# Shaping a minibinder against a bacterial ferritin

The target is ferritin, an iron-storage protein, from a Bacteroidota bacterium.

Target sequence: MLSQKIEEICNRQVEREGYSFILYLAMASWAETRGYPGIARWLYAQADEEKMHMLKFIAYINERGGRAVIPTFRKPPEEYESVQKLFTEVLKHEQFITGSIHEIVERCLEEKDYTTHNWVQWFVTEQIEEESSVMDILDKLNLVGEKNMYMFDRDIFGLRSEAEPEG

Starting minibinder, 76 residues: SVDGMSQAELLNFLATRFQKHGGDPAAVDEILDLAERLSDENQENLLEYALRQAKRKGNTTAIAAIEARLAAHRAQ

The site is a mostly helical stretch of ferritin from Ser132 to Leu159, mixing aspartates and a lysine with hydrophobic side chains. The binder meets it with helices 1 and 3. All structures and binding outcomes here come from computation, not measurement.

## 1. E9K

Q: If E9K goes into helix 1, is the complex more or less stable?

A: Much less stable, the prediction says. Binder Glu9 only grazes target Met151, while lysine rests against it. The design even gains contacts elsewhere, so the contacts do not explain the loss. Glu9 stays.

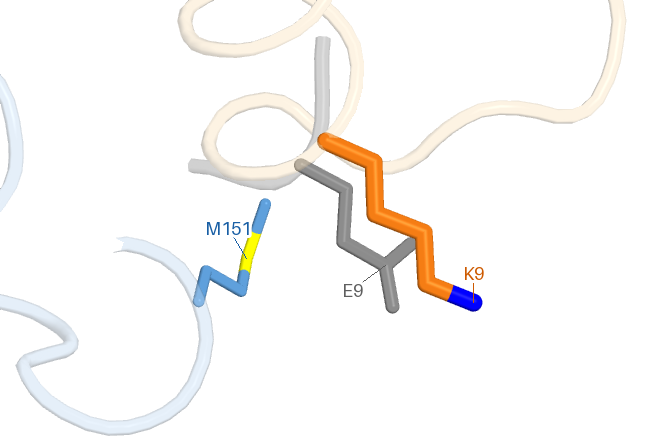
E9K beside target Met151, with the old side chain gray, the new one orange and the target blue. The close-ups each come from a single predicted structure, whose polar contacts are dashed; a bond that most other predictions lack is treated as absent in the text.

## 2. G23R

Q: How would you describe the impact of G23R on binding?

A: Negligible, as modelled. Neither glycine nor arginine makes lasting contact with ferritin from this binder loop, and the substitution is dropped.

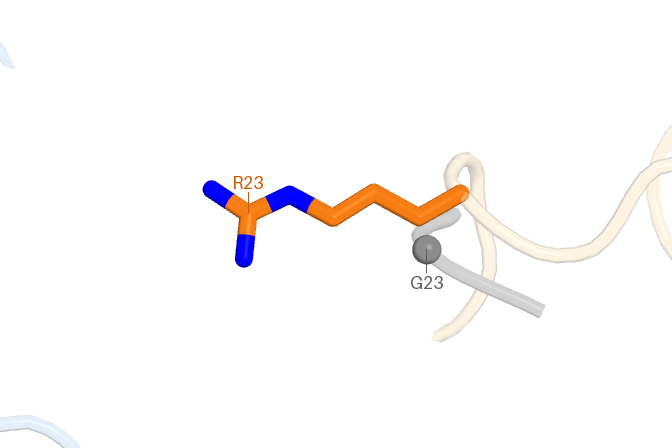
G23R, with no target residue near enough to draw.

## 3. Q53E

Q: How does Q53E, in helix 3, affect recognition of the target?

A: Predicted recognition suffers. Binder Gln53 lies against target Asp136. Glutamate keeps that contact but brings negative charges together, which probably causes repulsion. The starting design stands.

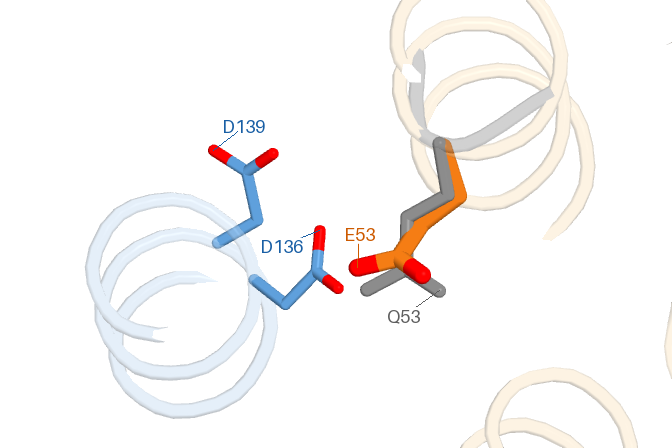
Q53E with target Asp136 and Asp139.

## 4. L11R

Q: Does L11R, in helix 1, make the complex more or less stable?

A: Computed stability is about equal. Like leucine, arginine leans on target Leu143, and it adds a hydrogen bond to that residue's backbone. Lost contacts with target Val144 and Leu159 may offset this. Leu11 stays.

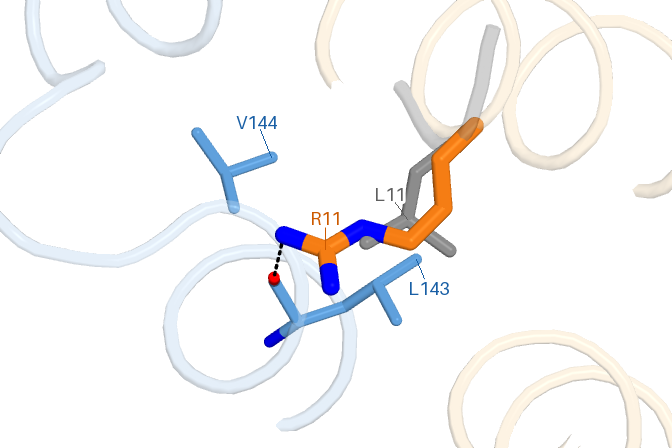
L11R with target Leu143 and Val144.

## 5. Y49F

Q: What impact does Y49F, in helix 3, have on binding?

A: A positive one, by prediction. The ring loses its hydroxyl but still sits against target Asp139, Lys140 and Leu143. Meanwhile, binder Gln19 gains contact with target Lys140 and a hydrogen bond to the Asp136 backbone, so the benefit may be indirect. This becomes the best design so far.

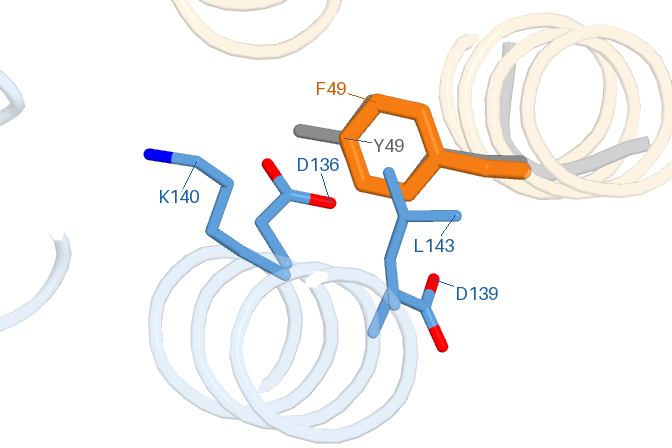
Y49F with target Asp136, Asp139, Lys140 and Leu143.

## 6. F49M

Q: What does F49M do to recognition?

A: Modelled recognition worsens. Methionine still reaches target Asp139 and Leu143 but loses Lys140, and binder Gln19 gives up its new hydrogen bond. A flat ring may fill this spot better than a flexible chain. Phe49 stays.

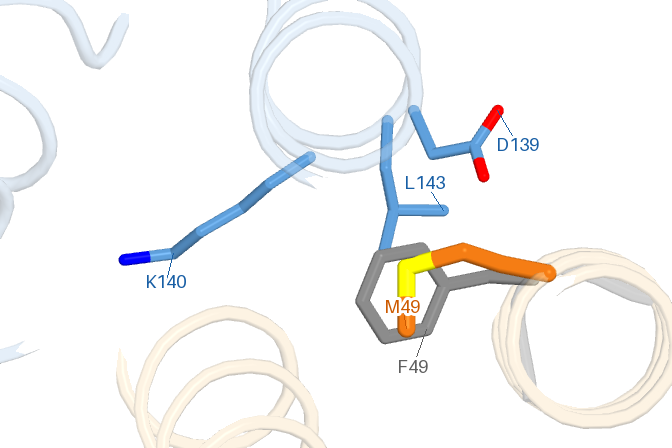
F49M with target Asp139, Lys140 and Leu143.

## 7. A8I

Q: With A8I in helix 1, is the complex more or less stable?

A: It is predicted to be about equally stable. Alanine just brushes target Asn148 and Met151, whereas the larger isoleucine settles against Val144 and Asn148. The extra contact brings no clear benefit, and Ala8 stays.

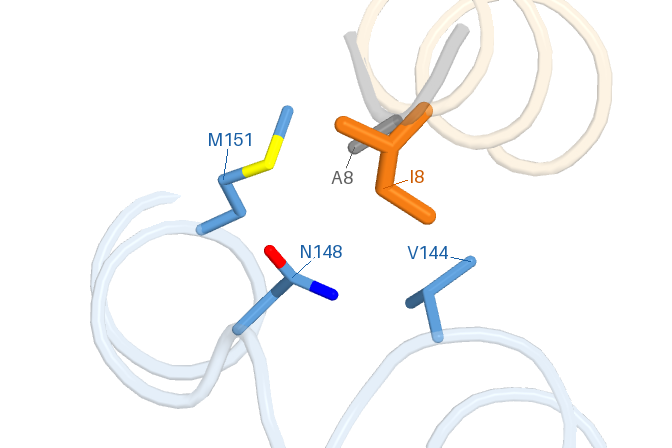
A8I with target Val144, Asn148 and Met151.

## 8. G23R

Q: What is the impact of G23R now that the binder carries Phe49?

A: Negligible in the prediction. The loop position still does not engage ferritin with either residue, so the design is unchanged.

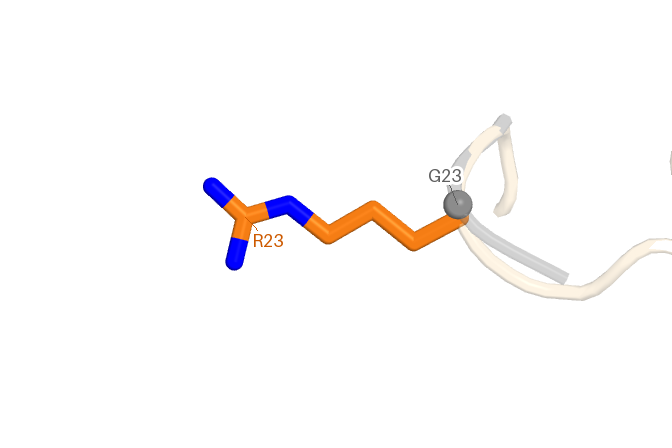
G23R, with no target residue in drawing range.

## 9. R56L

Q: How well does the binder recognise ferritin with R56L in helix 3?

A: Far less well, as computed. Binder Arg56 forms salt bridges with target Asp136 and Asp139 and lies along Ser132 and Met135. Leucine, shorter and uncharged, merely skims Asp136. Losing both charge pairing and reach probably explains the drop. Arg56 stays.

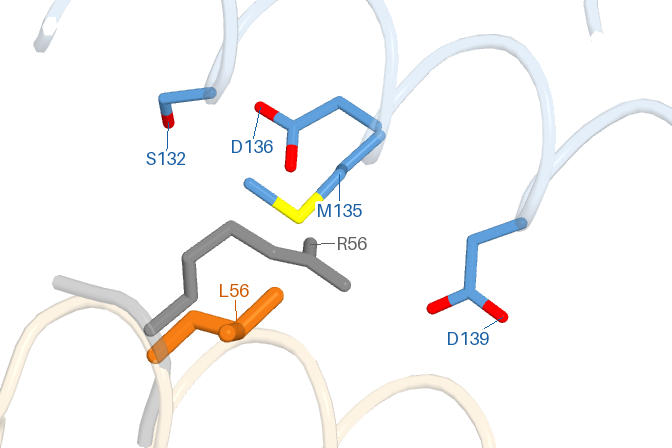
R56L with target Ser132, Met135, Asp136 and Asp139.

## 10. R56W

Q: If R56W goes in instead, is the complex more or less stable?

A: Predicted stability falls sharply. Tryptophan touches target Met135 and Asp139 but cannot form arginine's salt bridges. Bulk apparently does not replace positive charge here, and the substitution is discarded.

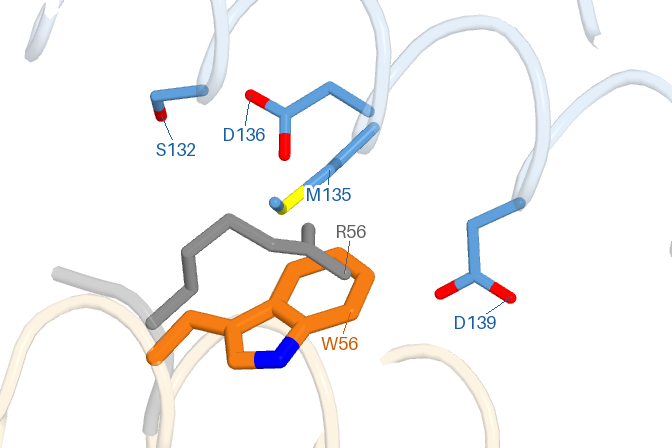
R56W with target Ser132, Met135, Asp136 and Asp139.

## 11. L11R

Q: How would you describe the impact of L11R alongside Phe49?

A: The computed effect is negligible. Arginine again keeps leucine's contact with target Leu143 and hydrogen-bonds to its backbone. Binder Thr16 gains a hydrogen bond to target Asp155, while binder Asn12 loses target Val144. These changes may cancel, and Leu11 remains.

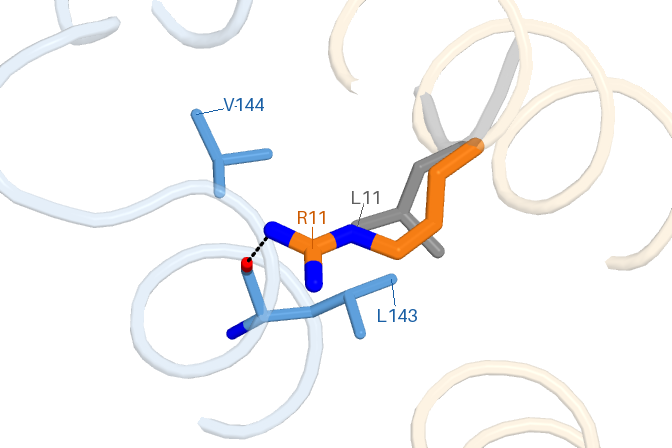
L11R beside target Leu143 and Val144.

## 12. Q19I

Q: What happens to recognition with Q19I in helix 1?

A: Predicted recognition improves. Isoleucine gives up glutamine's hydrogen bond to the target Asp136 backbone, but nestles against that residue and keeps Lys140 and Leu159. A hydrophobic side chain plausibly suits the leucine and the lysine's carbon chain. Binder Lys20 also trades target Leu159 for a hydrogen bond to the Gly158 backbone. Q19I joins Y49F in the best design so far.

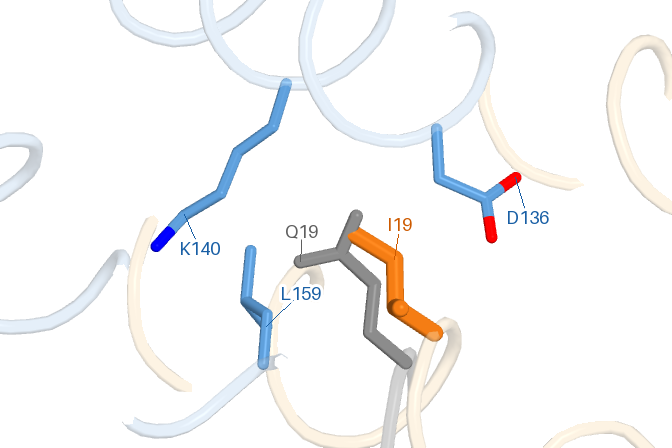
Q19I with target Asp136, Lys140 and Leu159.

## 13. L46I and Q53N

Q: Do L46I and Q53N, both in helix 3, make the complex more or less stable?

A: Modelled stability is about the same. Either residue at binder position 46 scarcely reaches target Leu143, and Asn53 preserves the hydrogen bond that Gln53 now makes to target Asp136. Neither conservative substitution is kept.

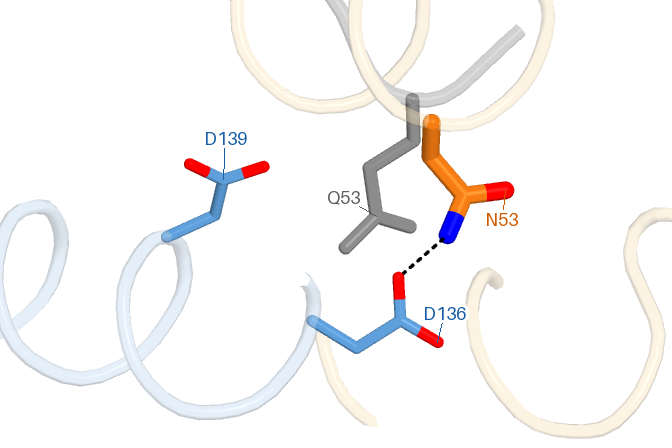
Q53N with target Asp136 and Asp139.

## 14. F49Y and Q53N

Q: What is the joint impact of F49Y and Q53N on binding?

A: Negligible, by prediction. Either ring meets target Asp139, Lys140 and Leu143, and either amide hydrogen-bonds to Asp136. Phenylalanine's earlier advantage may therefore depend on the surrounding binder residues. The pair is set aside.

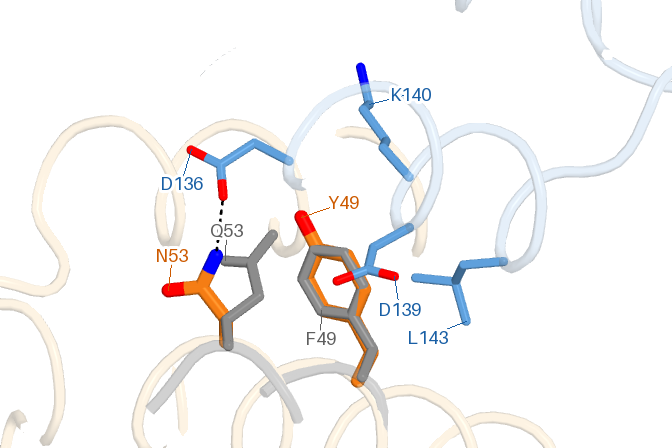
F49Y and Q53N with target Asp136, Asp139, Lys140 and Leu143.

## 15. F49Q and R52E

Q: How do F49Q and R52E, both in helix 3, affect recognition?

A: Computed recognition suffers greatly. Binder Gln49 touches target Asn142 and Leu143, abandoning the ring's contacts with Asp139 and Lys140. Reversing the charge at binder position 52 removes its salt bridge to target Asp139, and helix 1 contacts rearrange. Either substitution could be responsible, and neither is kept.

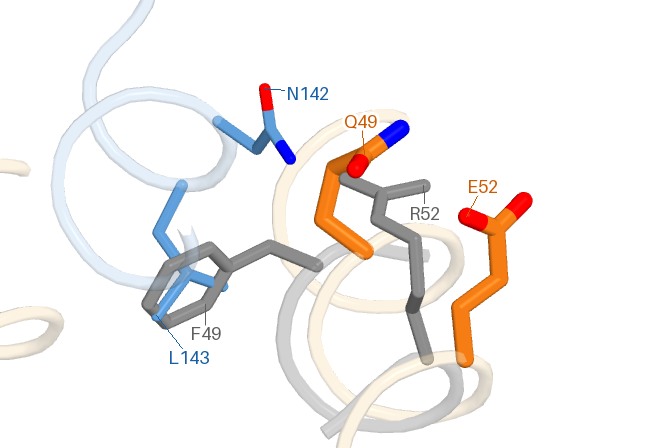
F49Q and R52E with target Asn142 and Leu143, the old binder overlaid on the new pose.

## 16. G23R and Q53I

Q: If G23R and Q53I go in together, is the complex more or less stable?

A: More stable, as predicted. Binder Arg23, like glycine, has no settled partner on ferritin. Ile53 loses glutamine's hydrogen bond to target Asp136 and only brushes Asp136 and Asp139, while binder Lys20 loses its bond to target Gly158. These contacts do not explain the gain. The earlier neutral results for G23R hint at Q53I, but it is not tested alone. Both enter the best design so far.

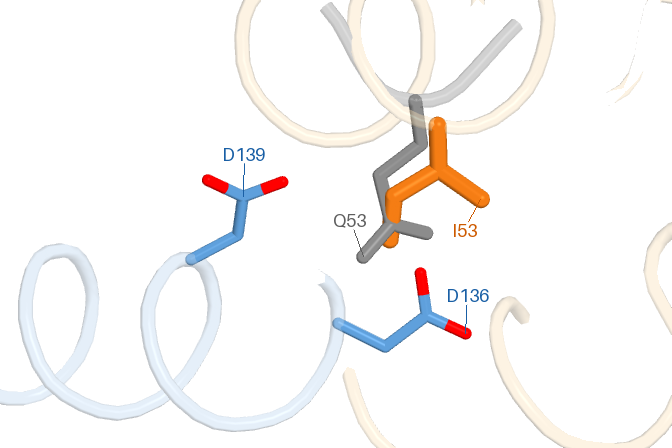
Q53I with target Asp136 and Asp139.

## 17. R56I

Q: What impact does R56I have on binding?

A: A strongly negative one, in the model. Isoleucine loses arginine's salt bridges and its contacts with target Ser132 and Met135, leaving a faint touch on Asp139, and the binder shifts position. This again suggests a need for a long, positive side chain. Arg56 stays.

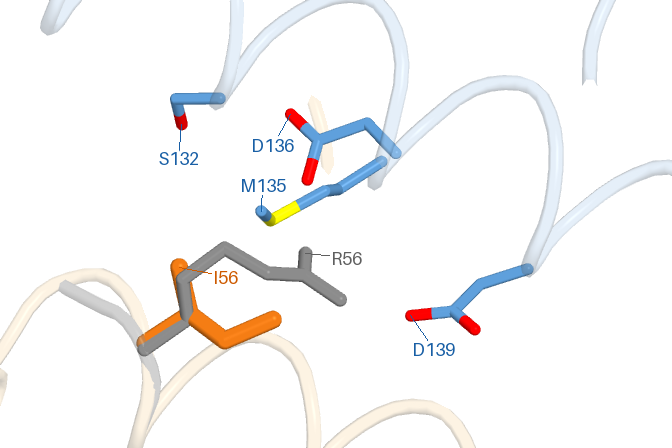
R56I with target Ser132, Met135, Asp136 and Asp139.

## What this target wants

The best design overall comes from trial 16 and carries Q19I, G23R, Y49F and Q53I. It is predicted to bind far better than the start, with a confidently modelled interface.

Final sequence: SVDGMSQAELLNFLATRFIKHGRDPAAVDEILDLAERLSDENQENLLEFALRIAKRKGNTTAIAAIEARLAAHRAQ

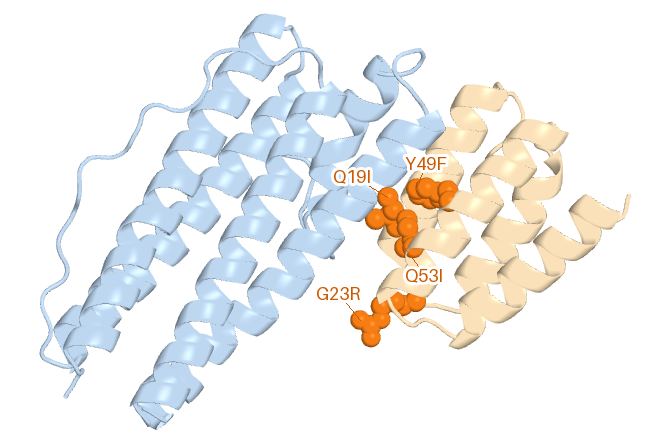
The final complex, with ferritin pale blue, the binder pale orange and the substituted side chains as orange spheres.

The predictions favor positive charge on binder helix 3, where Arg52, Arg56 and Lys57 pair with the target's acidic patch at Asp136 and Asp139. The evidence is strongest for Arg56. They also favor an aromatic ring at binder position 49 against target Lys140 and Leu143, with phenylalanine matching or beating tyrosine. Uncharged residues suit binder position 53.

On helix 1, they favor hydrophobic Ile19 near target Leu159. Binder Leu11 and Ala15 add close contacts, while Asn12 and Thr16 hydrogen-bond to target Lys140, though of these four only Leu11 is varied.

The predictions argue against hydrophobic replacements for binder Arg56, glutamate at 53, methionine at 49, lysine at 9, and F49Q combined with R52E. An added contact or hydrogen bond does not by itself ensure better predicted binding.